Mutating a nanobody against a Mailhella CesT family chaperone

The target was a CesT family type III secretion system chaperone from Mailhella: MLEHEIEAFGRRIGLESLSFSPEGLVRLDIANIGSFYLEKAEDNGRGEILAYLSAPLPEHDTAAVRRLLALCDYRRGLPMPLAAGFFSGRGMLLTRMEEEKVTAASLENALRFLADLMHGA

The starting binder was this nanobody, numbered sequentially along its chain: QVQLVQSGGGLVQAGGSLRLSCAASVRLRRLLIVGWYRQAPGKQRELVADIVGREEINYADSGKGRFTISRDNAKNTVYLQMNRLKPEDTAVYYCHAVYFRSRFEEAWGQGTQVTVSS

Predicted complex (target, then binder):
Amino acid sequence: MLEHEIEAFGRRIGLESLSFSPEGLVRLDIANIGSFYLEKAEDNGRGEILAYLSAPLPEHDTAAVRRLLALCDYRRGLPMPLAAGFFSGRGMLLTRMEEEKVTAASLENALRFLADLMHGA
Amino acid sequence: QVQLVQSGGGLVQAGGSLRLSCAASVRLRRLLIVGWYRQAPGKQRELVADIVGREEINYADSGKGRFTISRDNAKNTVYLQMNRLKPEDTAVYYCHAVYFRSRFEEAWGQGTQVTVSS
């Protein structure tokens, strides 16, 4: 089920055989967007999928770093949960989904959500 | 709270080798980023190597080709193998991890001195 949705997500974005690695990770390097990851996670026996995007962000561009980190400082209703971080010249945005609710469409929506925030900031 | 306990380090002649170890208090698979930083006296802390998403290995240019990051999931330990050491590699080395619970969290090791004599 989850594996089928991952494969279908891959086909939606032009990839033929997308699947989790043995360590439970999907990695996509997407030109002009960054590195997108899907990761299986468990907390108290509940399956979750972490979707996160990393992209270069120069440390000396302090305004851009501040804007990235402020994306989570909100009373604005975001359509998905969001976490933001900055590590070693790399901006990171993360959202999460219940594993049982994951579909190819929700994965594509997560990618678009994170990409728009990373590059529209 | 994730704890990172470092071991290794010390004094070595130029051209020598050292292996640094960093034991985590949680399974390594729980860490989104794990890696090594260093800080020489009077300089800013800089990345040496990290592993992102458990599969993406990155090296700073200064150690590329000489340093190897690796991990042992059974021992919850990350290693930095440093070969062909140079005096400019002298610094305090820090293990670093990023993990996610309700937000991004970081943990740092206690630091270990590496001194490379010419």

All structures and effects on binding described here were computed, not measured.

With Glu55Phe, in the binder's CDR2, predicted association with the target deteriorated. The glutamate had hydrogen-bonded to target Ser21 and rested against target Leu25, and the phenylalanine kept only the leucine contact. A bulky, nonpolar ring may have suited this partly polar spot poorly. The starting sequence remained the working design.

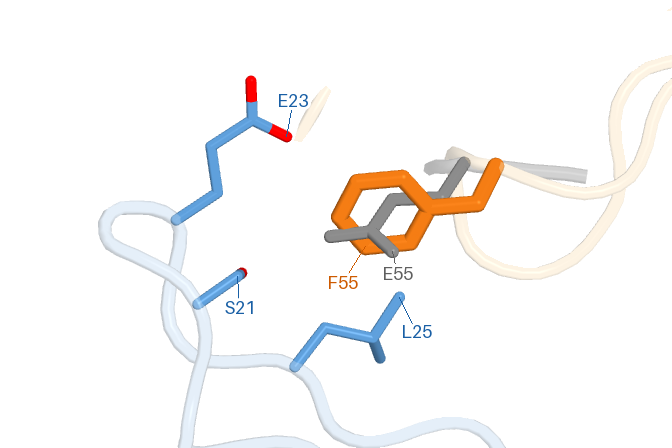
Glu55Phe beside target Ser21, Glu23 and Leu25, with the old side chain in gray, the new one in orange and target residues in blue. Only one of the repeated predictions is pictured each time, with dashes for its possible hydrogen bonds; the discussion ignores those that don't recur across predictions.

When Val52Phe was applied to CDR2, binding was predicted to go up. The valine had touched only target Tyr37, whereas the ring also reached target Ser54, Arg90 and Met92. Fuller coverage of these strands probably outweighed the loss of binder Ile33's contact with Met92 and of binder Arg101's backbone hydrogen bond to target Arg96. The mutation was kept.

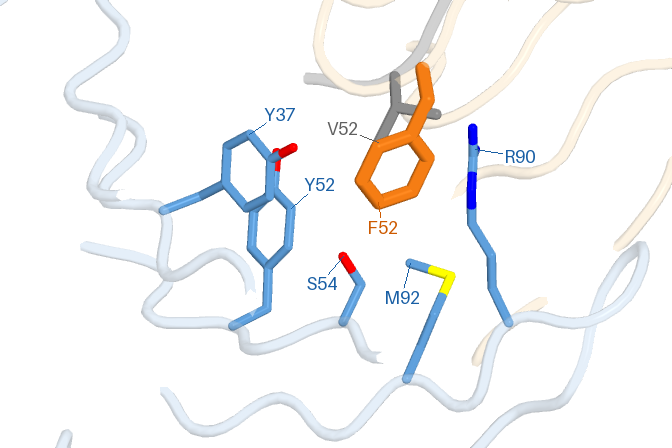
Val52Phe with target Tyr37, Tyr52, Ser54, Arg90 and Met92.

Against the working design, Phe100Tyr in CDR3 won on predicted binding. The ring still lay against target Leu50, Ala83, Leu94 and Arg96, and the tyrosine added a hydrogen bond to Arg96. Gaining a polar link without giving up any packing was the likely benefit, and Tyr100 was carried forward.

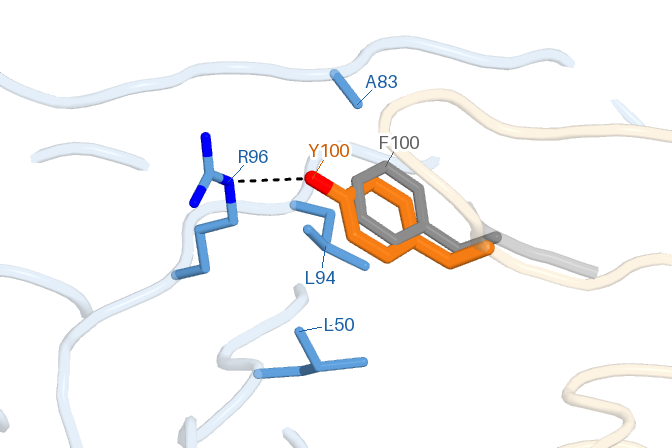
Phe100Tyr with target Leu50, Ala83, Leu94 and Arg96.

Relative to the working design, Glu55Thr left the modelled association about the same. Threonine traded the hydrogen bond to target Ser21 for contact with target Glu23, which lost its salt bridge to binder Arg71. The Ser21 bond thus looked dispensable, suggesting that the earlier phenylalanine had suffered from its own bulk or nonpolar character. This variant was set aside.

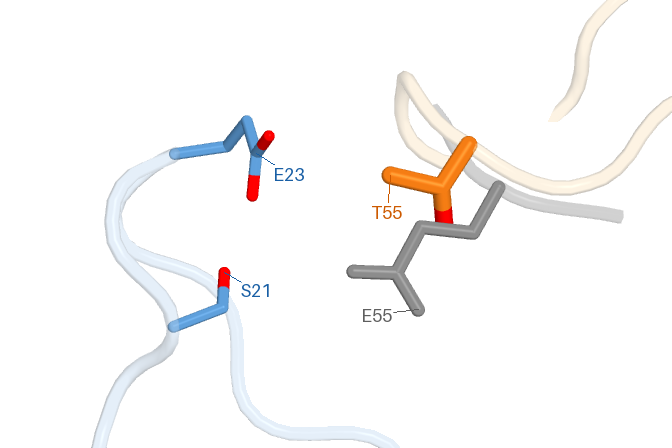
Glu55Thr with target Ser21 and Glu23.

With Val98Asn in CDR3, the computed association deteriorated sharply. Both side chains touched target Phe87, but binder Glu106 lost its contact with that ring, and binder Glu55 its bond to target Ser21. An amide is costly to strip of water, and the aromatic surface probably offered little in return. Val98 stayed.

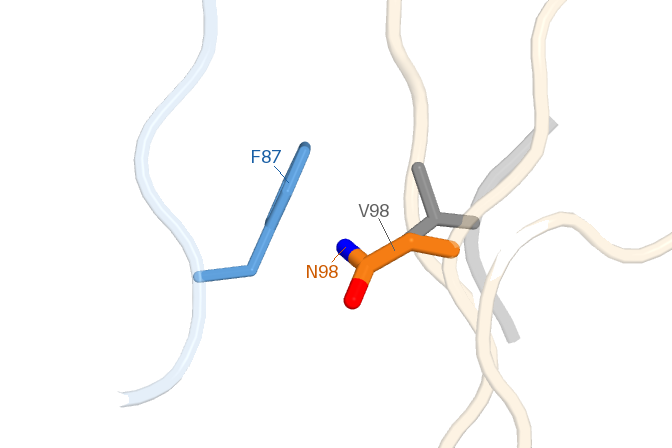
Val98Asn with target Phe87.

When Tyr100Asp was introduced, predicted binding fell steeply. The aspartate formed a salt bridge with target Arg96 and still touched target Leu94, but it no longer reached target Leu50 or Ala83. A charge pair apparently could not replace an aromatic ring on this largely hydrophobic patch, and the tyrosine was retained.

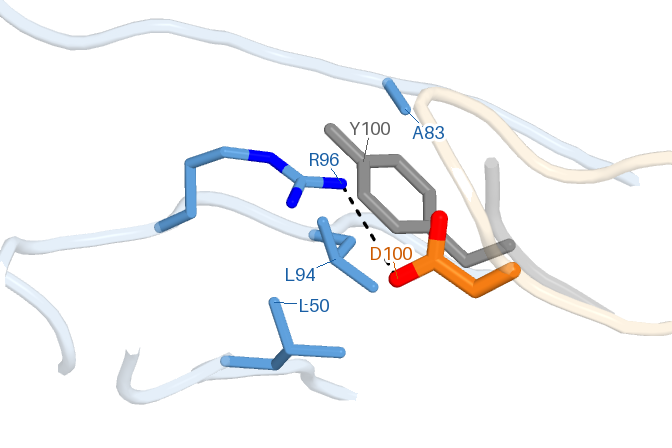
Tyr100Asp with target Leu50, Ala83, Leu94 and Arg96.

Set against the working design, Gly53Ala in CDR2 came out ahead on modelled binding. Glycine had only grazed target Leu25 and Tyr37, while alanine settled against that tyrosine, although the bond from binder Glu55 to target Ser21 disappeared. The methyl group may have filled a small gap or steadied the loop. Ala53 joined the working design.

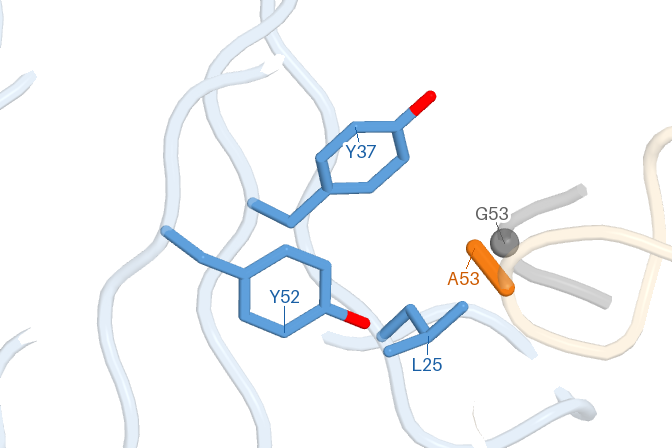
Gly53Ala with target Leu25, Tyr37 and Tyr52.

Compared with the working design, Arg27His in the binder's CDR1 did not appreciably alter the predicted association. The arginine had made a salt bridge with target Glu42, and the histidine found no lasting partner. That bridge seemed to contribute little, as is common for charge pairs exposed to water. The mutation was not adopted.

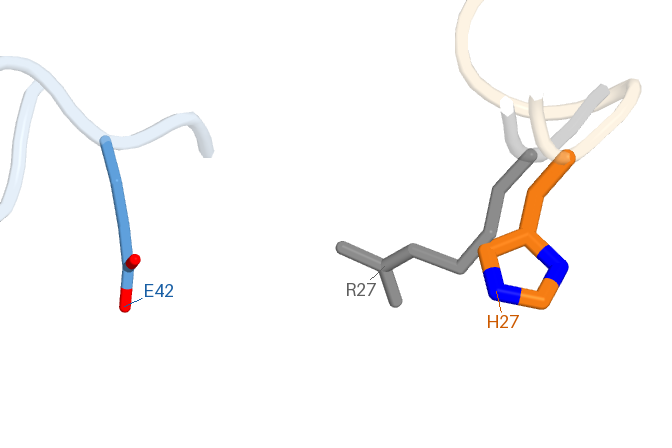
Arg27His with target Glu42.

With Glu106Phe in CDR3, the modelled association weakened. The glutamate had leaned on target Phe87, but the phenylalanine made no stable contact with the target. Two nearby rings can stack only if their geometry allows it, and here it apparently did not. Glu106 remained.

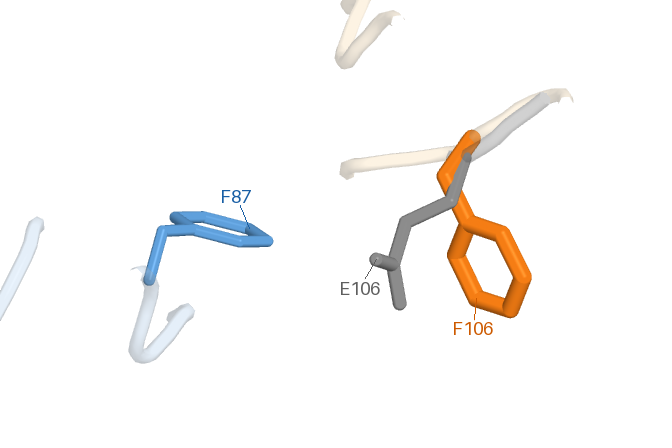
Glu106Phe with target Phe87.

When Arg27Asn was applied to the binder, predicted binding stayed essentially flat. Like histidine, asparagine gave up the salt bridge to target Glu42 and put nothing steady in its place, supporting the view that this position mattered little. The working design was unchanged.

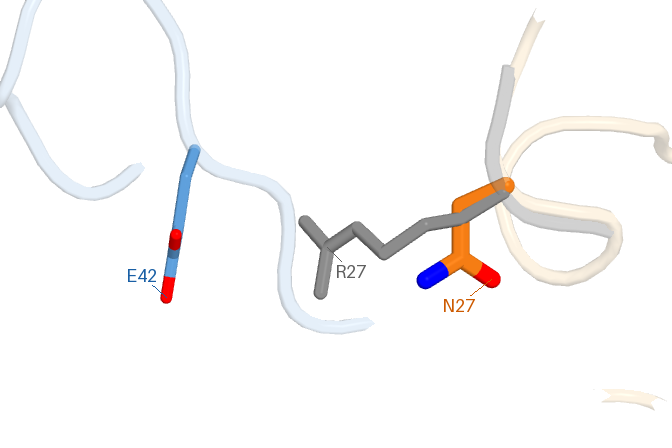
Arg27Asn with target Glu42.

Against the working design, a variant combining Leu32Ile in CDR1 with Glu55Thr and Asn58Phe in CDR2 won on computed binding. Isoleucine lay against target Tyr52 as leucine had, and Thr55 made firmer contact with target Glu23 than the glutamate had. Binder position 58 only brushed target Arg90, before and after.

Elsewhere, binder Arg29 gained a salt bridge to target Glu42, while binder Arg30 gained contact with Glu42 and a salt bridge to target Asp43. CDR1 may have sat better against this acidic loop, but no single mutation could be credited. All three were carried forward.

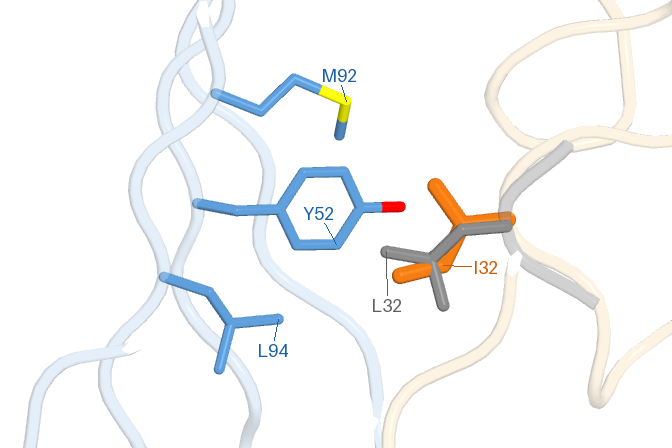
Leu32Ile with target Tyr52, Met92 and Leu94.

Relative to that new working design, Glu56Pro in CDR2 greatly weakened the predicted association. The glutamate had nestled against target Arg27 and Tyr37, forming a salt bridge with the first and a hydrogen bond with the second. Proline kept none of this, and the CDR1 salt bridges to target Glu42 and Asp43 also vanished. Both the missing carboxylate and proline's constraint on the backbone may have contributed. Glu56 was retained.

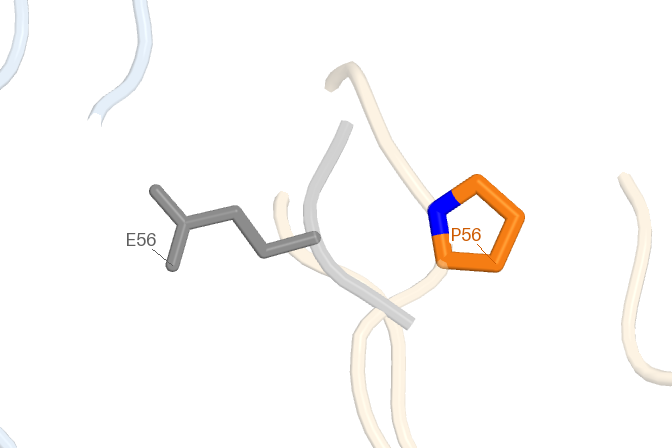
Glu56Pro, with the earlier binder superimposed on the new pose.

With Phe104Val in CDR3, the computed association deteriorated severely. The ring had spread across target Ala83, Ala84, Gly85, Phe87, Met92 and Leu94, of which valine reached only Ala83, Phe87 and Met92. Some CDR1 and CDR2 contacts shifted too. Small target residues such as alanine and glycine leave room above a strand, and valine was probably too short to fill it. The variant was dropped.

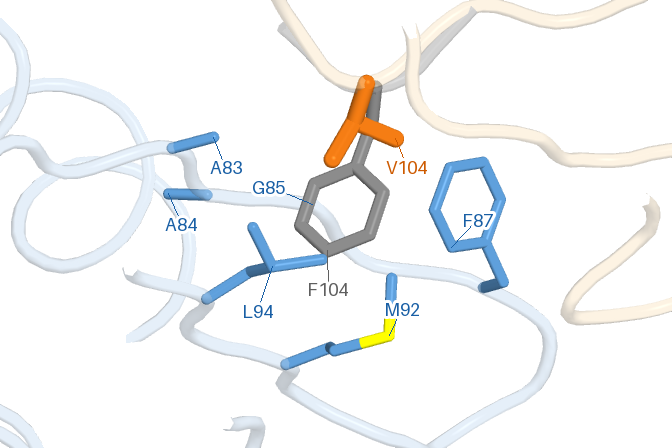
Phe104Val with target Ala83, Ala84, Gly85, Phe87, Met92 and Leu94.

When Arg30Lys was made in CDR1, modelled binding held roughly level. Arginine had touched target Glu42 and formed a salt bridge with target Asp43, whereas lysine merely skimmed Glu42. Binder Arg29 lost its hydrogen bond to the backbone of target Glu23, while binder Arg54 gained contact with target Glu39. The losses were evidently minor or offset, and Arg30 stayed.

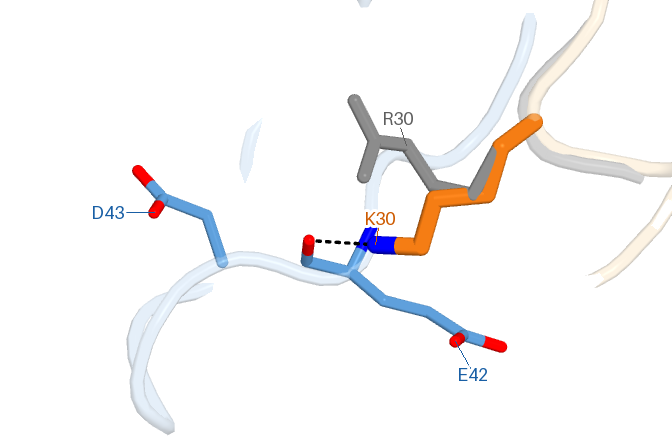
Arg30Lys with target Glu42 and Asp43.

Against the working design, Ala53Asp lost heavily on predicted binding. Aspartate kept alanine's contact with target Tyr37, reached target Leu25 and hydrogen-bonded to target Tyr52. However, it also brought a negative charge close to target Glu39, and binder Arg29 lost its links to target Glu23 and Glu42. Repulsion and the cost of burying a charge plausibly outweighed the added contacts. Ala53 was kept.

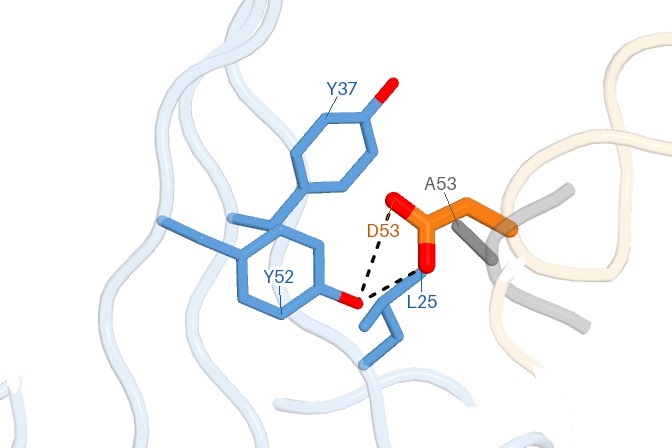
Ala53Asp with target Leu25, Tyr37 and Tyr52.

Relative to the working design, the combination of Arg29Gln, Asp50Pro and Val98Trp, one in each CDR, greatly weakened the computed association. Beforehand, binder Arg29 had engaged target Glu23 and Glu42, binder Asp50 had formed a salt bridge with target Arg90, and binder Val98 had rested on target Phe87. The variant could not be placed reliably on the target, so there were no new contacts to explain the result or single out a mutation. None of the three was kept.

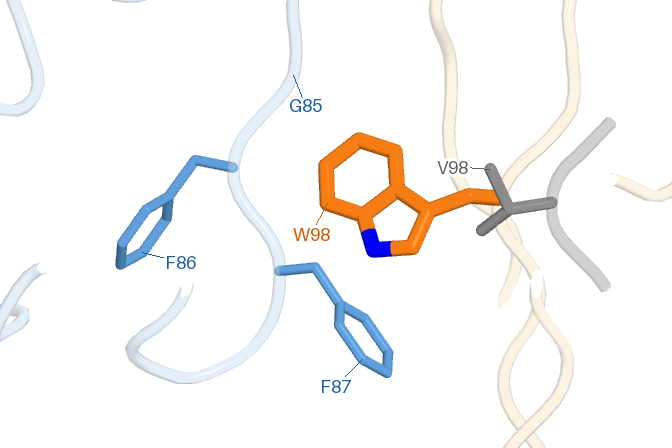
Val98Trp with target Gly85, Phe86 and Phe87.

The best design overall carried Leu32Ile, Val52Phe, Gly53Ala, Glu55Thr, Asn58Phe and Phe100Tyr. It was predicted to bind far better than the starting nanobody, and its interface was modelled with confidence.

Its sequence was: QVQLVQSGGGLVQAGGSLRLSCAASVRLRRLIIVGWYRQAPGKQRELVADIFARTEIFYADSGKGRFTISRDNAKNTVYLQMNRLKPEDTAVYYCHAVYYRSRFEEAWGQGTQVTVSS

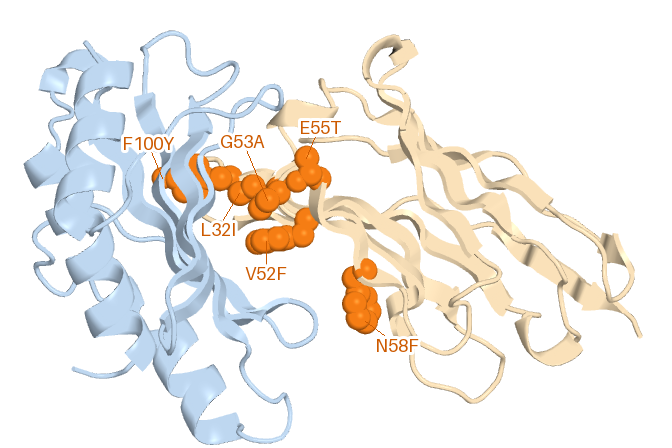
The whole final complex, with the target in pale blue, the binder in pale orange and the side chains that differ from the start as orange spheres.

For this target, the predictions favored aromatic side chains laid across its strands. On the binder, that meant Phe52 against target Tyr37 and Met92, Phe104 over the surface around target Gly85, and Tyr100 on the patch by target Leu50 and Leu94, with a hydrogen bond to target Arg96. They also favored compact nonpolar residues at binder positions 53 and 98, with alanine facing target Tyr37 and valine facing target Phe87.

Among the polar positions, the predictions supported keeping binder Glu56 opposite target Arg27 and Tyr37, and binder Glu106 beside target Phe87. Binder Arg29, Asp50 and Arg54 formed salt bridges with target Glu42, Arg90 and Glu39, respectively, but none was tested alone. Binder Ile32, Thr55 and Phe58 were favored as a group, while binder positions 27 and 30 tolerated the substitutions tried. The changes to avoid in the binder, according to the predictions, were replacing the rings at 100 or 104 with short side chains, putting a negative charge at 53 near target Glu39, and introducing a polar amide at 98, proline at 56, or phenylalanine at 55 or 106.